# A two-helix minibinder against an SCP2 domain-containing protein

The starting design is a 67-residue minibinder that lays two helices across a mostly helical surface of an SCP2 domain-containing protein from an Actinomycetes bacterium. All structures and binding outcomes here come from computation, not experiment.

Target sequence: MPGFSAGMHNVSRDEQRHIGFGVKVLADCFRQSEECKAAVVEVLREVLPWSMSVFVPPGWDLEYTRCYGFELEDIYAFGMRSVETKWKAAGYPIDQMPPDVFPFDTSRPHLERAKRAIALLRAGVVGEPVETPDASPETQAMLFDVIARSAHTDAVNGRPVTIQWRFTDAAPWYVRIDNGASEAVQGEAPHPSLTLETSWRDWLEVSTYGGDPRRAMLRRRLRPRGSLRILWRLQRIFPG

Starting design: MSIIDIFLYAMAGRYVEVFEYLYDKYRDDSDDDDSPVGFILRAIVPLIFLTVEFFSDLARFLRSIDR

Predicted complex (target, then binder):
Amino acid sequence: MPGFSAGMHNVSRDEQRHIGFGVKVLADCFRQSEECKAAVVEVLREVLPWSMSVFVPPGWDLEYTRCYGFELEDIYAFGMRSVETKWKAAGYPIDQMPPDVFPFDTSRPHLERAKRAIALLRAGVVGEPVETPDASPETQAMLFDVIARSAHTDAVNGRPVTIQWRFTDAAPWYVRIDNGASEAVQGEAPHPSLTLETSWRDWLEVSTYGGDPRRAMLRRRLRPRGSLRILWRLQRIFPG
Amino acid sequence: MSIIDIFLYAMAGRYVEVFEYLYDKYRDDSDDDDSPVGFILRAIVPLIFLTVEFFSDLARFLRSIDR
């Protein structure tokens, strides 16, 4: 990155104008090209999962927050606010991005979004893999809310689609996609389009720990039943 | 330099390493046309600056907390 040092000097001057250099450059790119928006989304998809856990210390030892007089939630709430503010300033508000990039409930205060993200991390259902992730209905509800918010509802072309999860060791859930909306519901749907049979840990392996879903299916750890057309569409519905 | 500043500088350094890795990865795959990969390489630089600004702003925020 030989140009980075020169770029840092120019950023220092641009900060005197109350608009950051990075925001200004992105704003110019977004005005000129939809390809720049798509490129930023691809980079965000690679970086954001790592960003979820970057402030979590080994073993959840939060002594450093006590030493400095803040809570982990303060960092994450600031991050939620900064993301929303910076991307709006660049001309690509997060509510215009593909839904899988920032699947937050934006109707809630940033502190509440932060507490939910931390709760998911502590439950072991996102971030670093754990051997026995929490499988309580409360944890499932938080994760399935994220899954539903991540769905590309335009990928079903107006036809209702219901995807059922059946877990060997946790409560069942389904996601219904209909009329441009998605919803997660605990229980059994009456007529699911596709059913995924698995364990909670095996689902997390392929959904959030970075495992290969094709290998999981070959090894019968993830067992799809129902519409193969919907199974092949899953990548378009949940691309992230 | 405060201990908070040292912590945040280390975090920013980790992000710069991630972006440098991504830049090299995409550069090795790229041709020199207007492909989607070319747009990714152009986006990485302003994302680095946005990230550095984030950690600068976070440092100011954390220093303002009265705890």

Binder helix 1 runs past target Y68, V54, W50 and E46, while helix 2 covers target L26, W87, K86 and F78. Each variant applies its swaps to the reference, the best design so far. Residues belong to the binder unless marked as the target's.

## Hydrophobic contacts along both helices

What happens with I4→V, P46→I and R67→Q? I4 touches target Y68, P46 sits against target G22, V25 and L26, and terminal R67 has no steady partner.

Prediction: The variant ranks about level, so the starting design remains the reference. V4 keeps its contact, I46 trades target G22 for C29, and Q67 reaches target G69. Similar hydrophobic coverage may explain the tie.

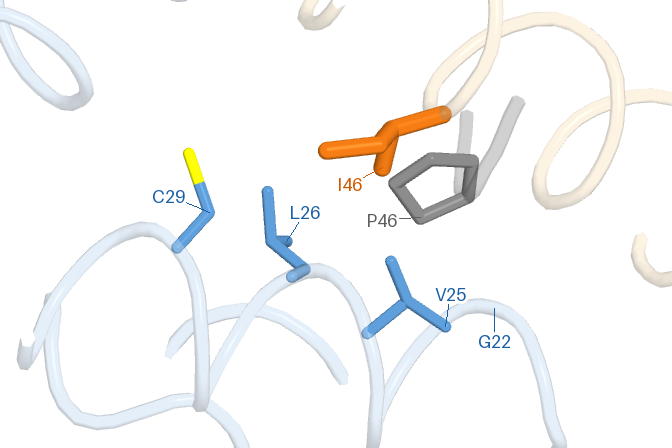
P46→I, with the old side chain gray, the new one orange, and target G22, V25, L26 and C29 blue. Only one of the repeated predictions is pictured each time, with dashes for its possible hydrogen bonds; the discussion ignores those that don't recur across predictions.

How do I3→L, R14→Y and I40→M fare? The original residues rest on target Y68, W50 and A39, respectively.

Prediction: Together they rank lower. L3 holds its contact and M40 adds target E42, but Y14 only grazes target W50. Arginine's long, charged side chain may suit that tryptophan better.

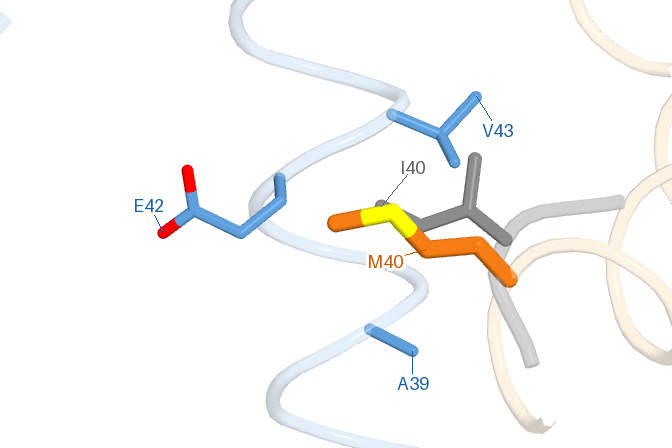
I40→M beside target A39, E42 and V43.

What do Y15→F and F55→L do? Y15 touches target V47, W50, S51 and V54, hydrogen-bonding to the serine. Binder F55, on helix 2, meets the target's own F55.

Prediction: This pair ranks far lower. F15 keeps only target S51 and V54, without the hydrogen bond, and L55 has no steady contact. Either loss could be responsible.

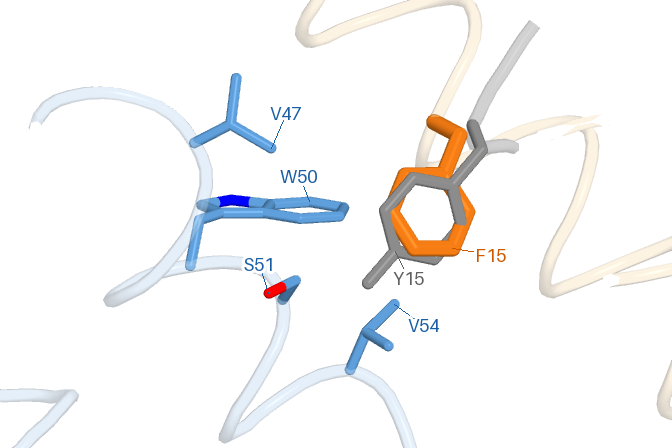
Y15→F among target V47, W50, S51 and V54.

## Around the target's charged E46 and K86

Where do F7→W, F19→N and E53→L lead? F7 lies against target F55 and Y64, and F19 against target V47. E53 touches target G20 and forms a salt bridge with target K86.

Prediction: The variant ranks far lower and cannot be placed reliably on the target. Extra bulk, a polar group at a hydrophobic contact and a lost charge are all possible causes.

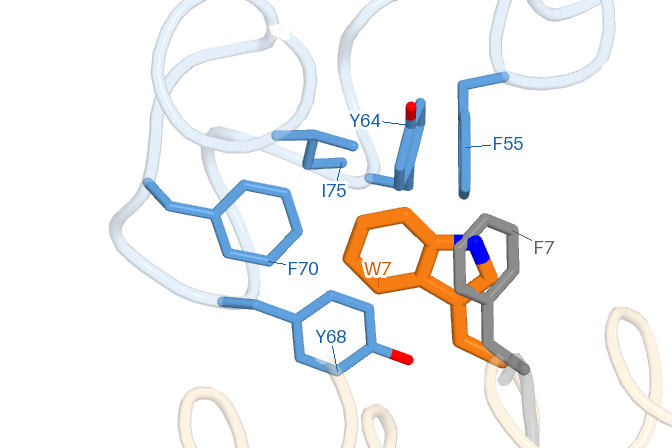
F7→W laid onto the earlier design's pose, near target F55, Y64, Y68, F70 and I75.

What about K25→V with I65→M? K25 forms a salt bridge with target E46, and I65, in the tail, touches target F70 and D74.

Prediction: The result ranks far lower, with no dependable binding arrangement. Removing the charge pair may matter, but there are no trustworthy contacts to confirm it.

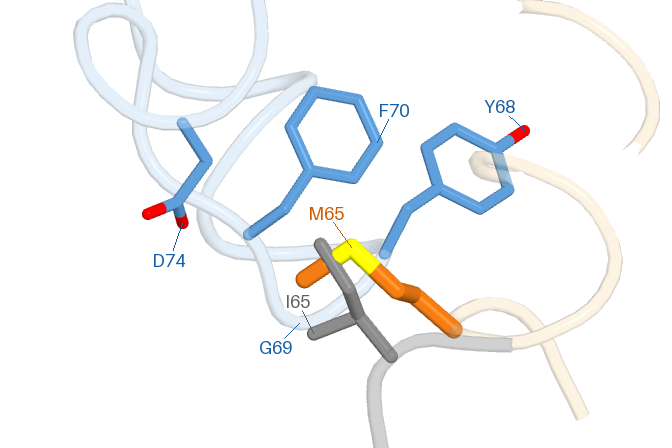
I65→M near target Y68, G69, F70 and D74.

How do L22→F and F39→W compare with the reference? L22 brushes target V43, E46 and V47, while F39 rests on target S33, E35 and C36.

Prediction: They rank lower. F22 settles against target E46, and W39 adds target C29 and a hydrogen bond to target E35. Elsewhere, E53 loses its salt bridge, so the larger rings may shift how the binder sits.

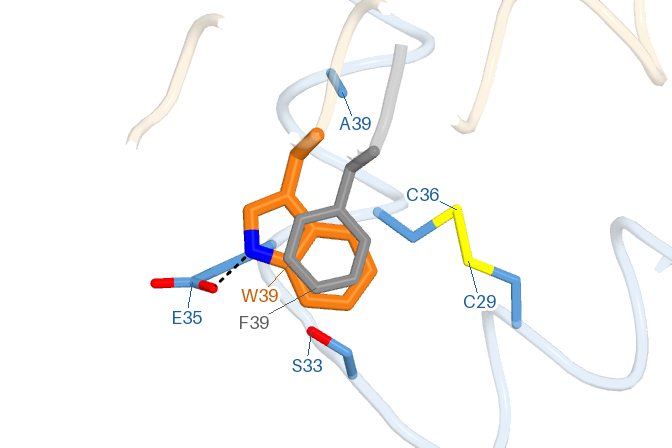
F39→W beside target C29, S33, E35 and C36.

What follows from F19→M, L47→Y and R67→E? F19 touches target V47, L47 lies against target V43 and W87, and R67 has no regular contact.

Prediction: This combination ranks far lower, and its placement is uncertain. A bulky, polar-tipped tyrosine may fit poorly in the leucine's hydrophobic site, though that swap is never tested alone.

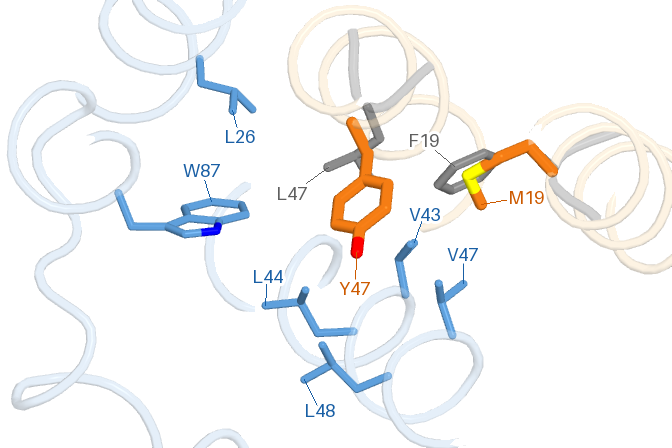
L47→Y and F19→M near target L26, V43, V47 and W87.

What is the effect of P46→N and E53→K? P46 contacts target G22, V25 and L26, and E53 pairs with target K86.

Prediction: The design ranks far lower, and no convincing complex emerges. Plausibly, asparagine suits the hydrophobic patch poorly, or the new lysine repels target K86.

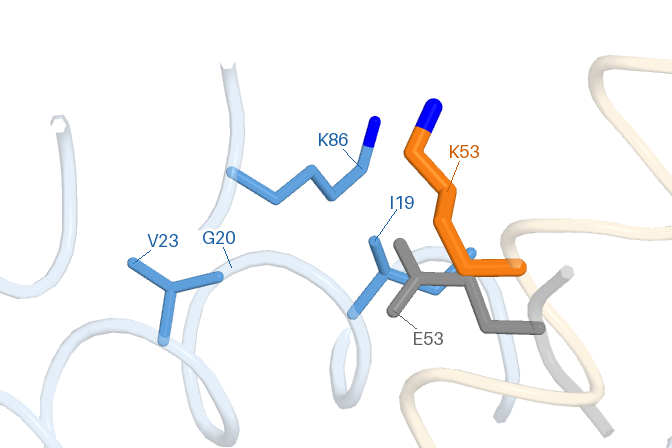
E53→K near target I19, G20, V23 and K86.

## The target's W50 patch and the helix 2 face

How does the design respond to F7→Y, Y15→F and V18→F? F7 touches target F55 and Y64, Y15 spans target V47, W50, S51 and V54, and V18 meets only target W50.

Prediction: It ranks higher and becomes the reference, carrying all three swaps forward. Y7 moves to target Y68, F70 and I75. F15 covers target W50, S51, V54 and F55, and F18 reaches target E46, V47 and W50. Broader aromatic packing is the likely reason. Y15→F also appears in an earlier, much poorer variant, so its companions seem to matter; here the hydrogen bond to target S51 is dispensable.

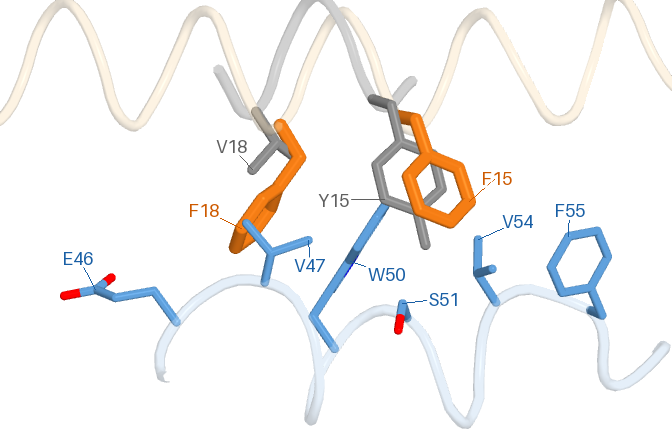
Y15→F and V18→F against target E46, V47, W50, S51, V54 and F55.

What comes of F18→I and F39→Y? In the reference, F18 touches target E46, V47 and W50, and F39 touches target E35.

Prediction: The ranking hardly moves, and neither swap is kept. I18 contacts target V47, W50 and S51, and Y39 adds target C36. Y21 gains target E46 and W50, perhaps offsetting packing lost by R14, F15 and F19.

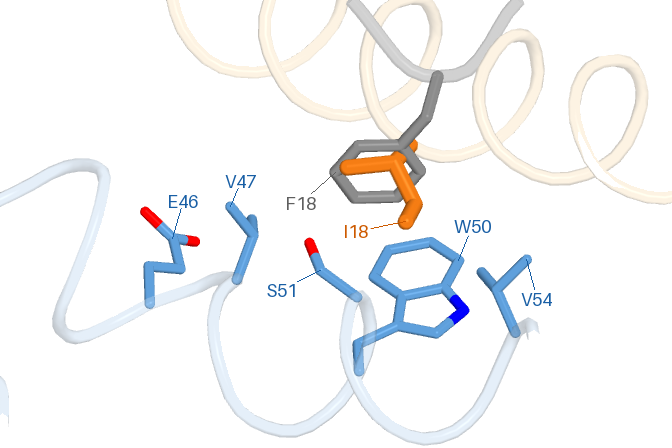
F18→I beside target E46, V47, W50 and S51.

Where do R14→D, P46→L and D66→L place the design? R14 lies on target W50 and hydrogen-bonds to the backbone of target V54. P46 touches target G22, V25 and L26, while D66 skims target G69.

Prediction: It ranks lower. D14 still touches target W50, L46 loses target G22, and L66 finds target Y68. F49 also leaves target F21. Aspartate cannot donate arginine's hydrogen bond, which may contribute.

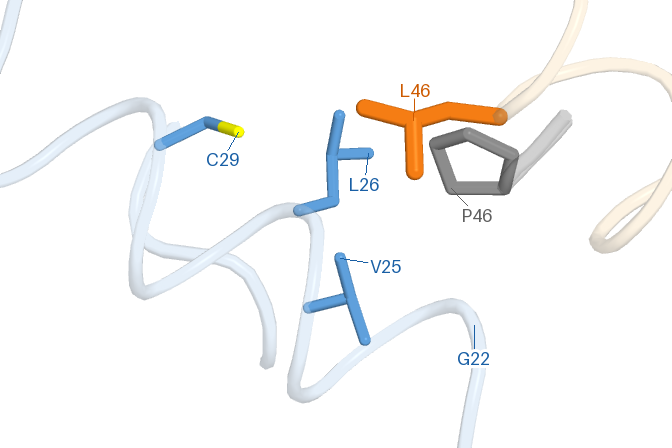
P46→L near target G22, V25, L26 and C29.

What do E53→A and F54→Y change? E53 forms a salt bridge with target K86, and F54 sits on target F78, G79 and S82.

Prediction: These swaps rank lower. A53 has no steady partner, and Y54 keeps only target S82. The lost charge pair could be the cost, or the surface near target G79 may lack room for a hydroxyl.

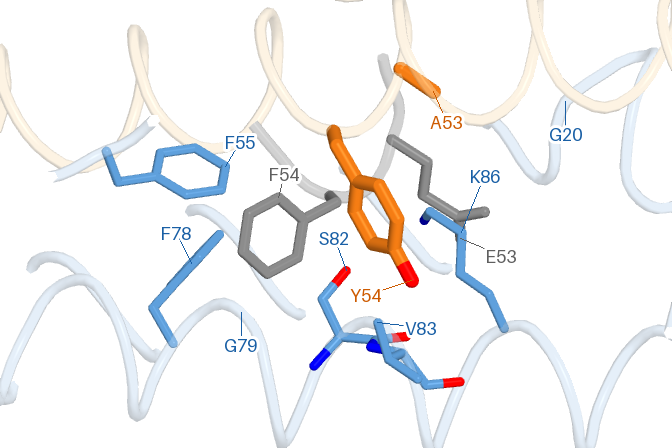
F54→Y and E53→A near target G20, F78, G79, S82 and K86.

How does R14→N fare alongside F55→Y? R14 engages target W50 and the backbone of target V54, while binder F55 meets target F55.

Prediction: The pair ranks far lower. N14 scarcely reaches target W50 and loses the hydrogen bond, whereas Y55 keeps its contact. Asparagine is probably too short, though a hydroxyl in a hydrophobic spot could also hurt.

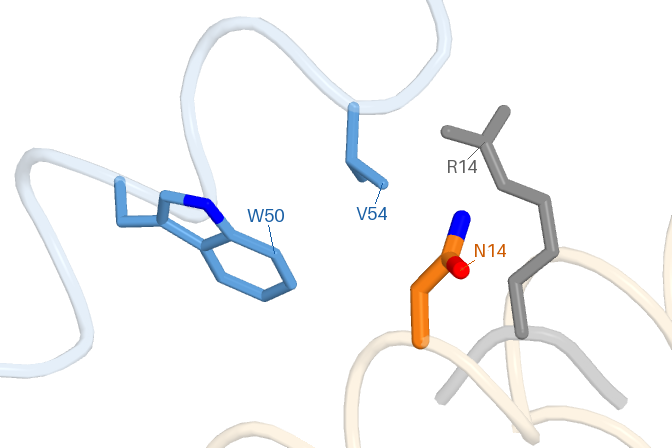
R14→N beside target W50 and V54.

## The start of helix 1 and the interface rim

What happens with Y7→F, F49→Q and S64→R? Y7 touches target Y68, F70 and I75, F49 touches target H18 and F21, and S64 has no steady contact.

Prediction: This variant ranks far lower. F7 returns to target F55 and Y64, Q49 retains only target F21, and R64 finds no partner. Poorer aromatic packing at position 7, 49 or both is a reasonable guess.

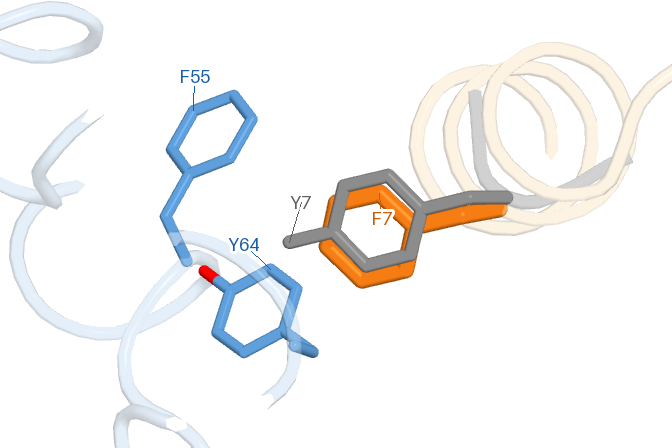
Y7→F near target F55 and Y64, with the old binder laid onto the new pose.

What about I3→P with P36→R? I3 touches target Y68, and P36, early in helix 2, has no regular target contact.

Prediction: The variant ranks higher, and both swaps pass into the reference. P3 keeps target Y68, and R36 forms a salt bridge with target E42. E53 gives up its salt bridge but hydrogen-bonds to the backbone of target F21. The new charge pair may help, and proline is often tolerated in a helix's first turn, but the two effects cannot be separated.

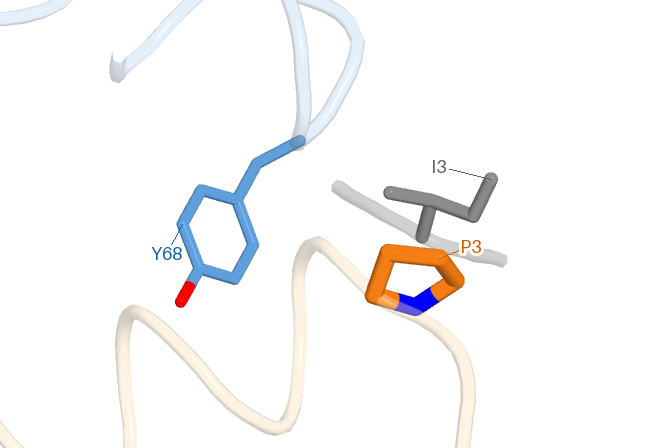
I3→P beside target Y68.

How do I6→E and A10→Y fare? Both positions lie on helix 1 without steady target contacts.

Prediction: They rank lower and are not kept. Neither new side chain engages the target, yet Y7 loses target Y64, Y68 and F70, which suggests an indirect shift in the helix.

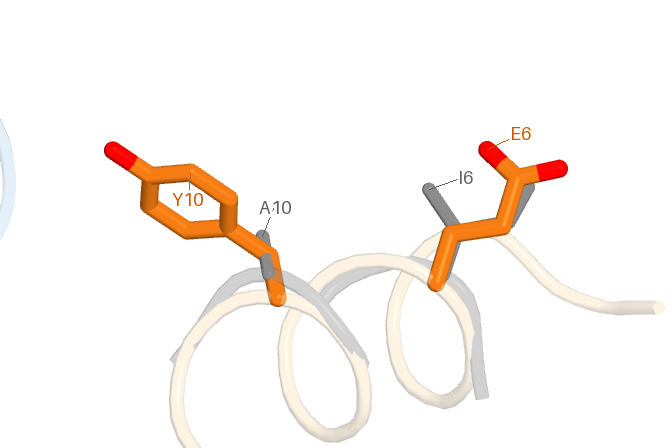
I6→E and A10→Y, with no target residue close enough to be drawn.

## The whole interface

The best design carries I3→P, F7→Y, Y15→F, V18→F and P36→R. It ranks far higher than the start, and its interface is predicted with confidence.

Final design: MSPIDIYLYAMAGRFVEFFEYLYDKYRDDSDDDDSRVGFILRAIVPLIFLTVEFFSDLARFLRSIDR

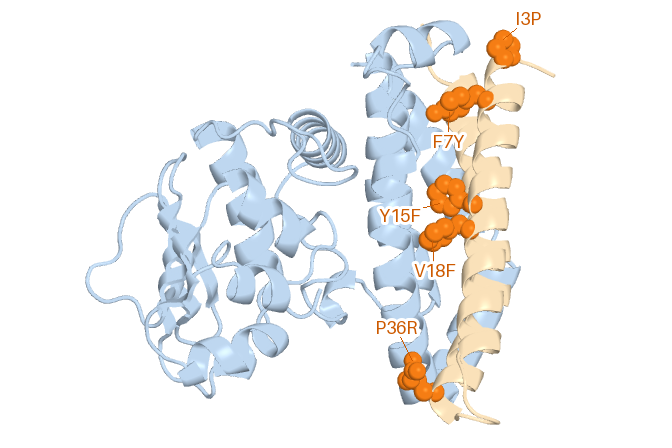
The final complex, with the target pale blue, the binder pale orange and side chains that differ from the start as orange spheres.

On helix 1, the predictions favor broad hydrophobic coverage: tyrosine at 7 against target Y68, F70 and I75, with M11, F15, F18 and F19 along the target stretch from V47 to F55. Isoleucine also appears acceptable at 18. At 14 they favor arginine beside target W50, since every variant replacing it ranks lower.

On helix 2, they favor keeping L47 against target V43 and W87, and phenylalanines at 49, 54 and 55 against target F21, F78 and F55, respectively. Proline or isoleucine suits position 46. Around this core, the preferred design pairs K25 and R36 with target E46 and E42, pairs D57 with target K86, and keeps E53 within hydrogen-bonding reach of the target backbone.

The predictions discourage polar replacements at hydrophobic contacts, short side chains at 14, added hydroxyls at 54 and 55, and removing the charges at 25 and 53. Even positions without target contacts, such as 6 and 10, call for care. Because the swaps all come in groups, these preferences for individual positions remain inferences.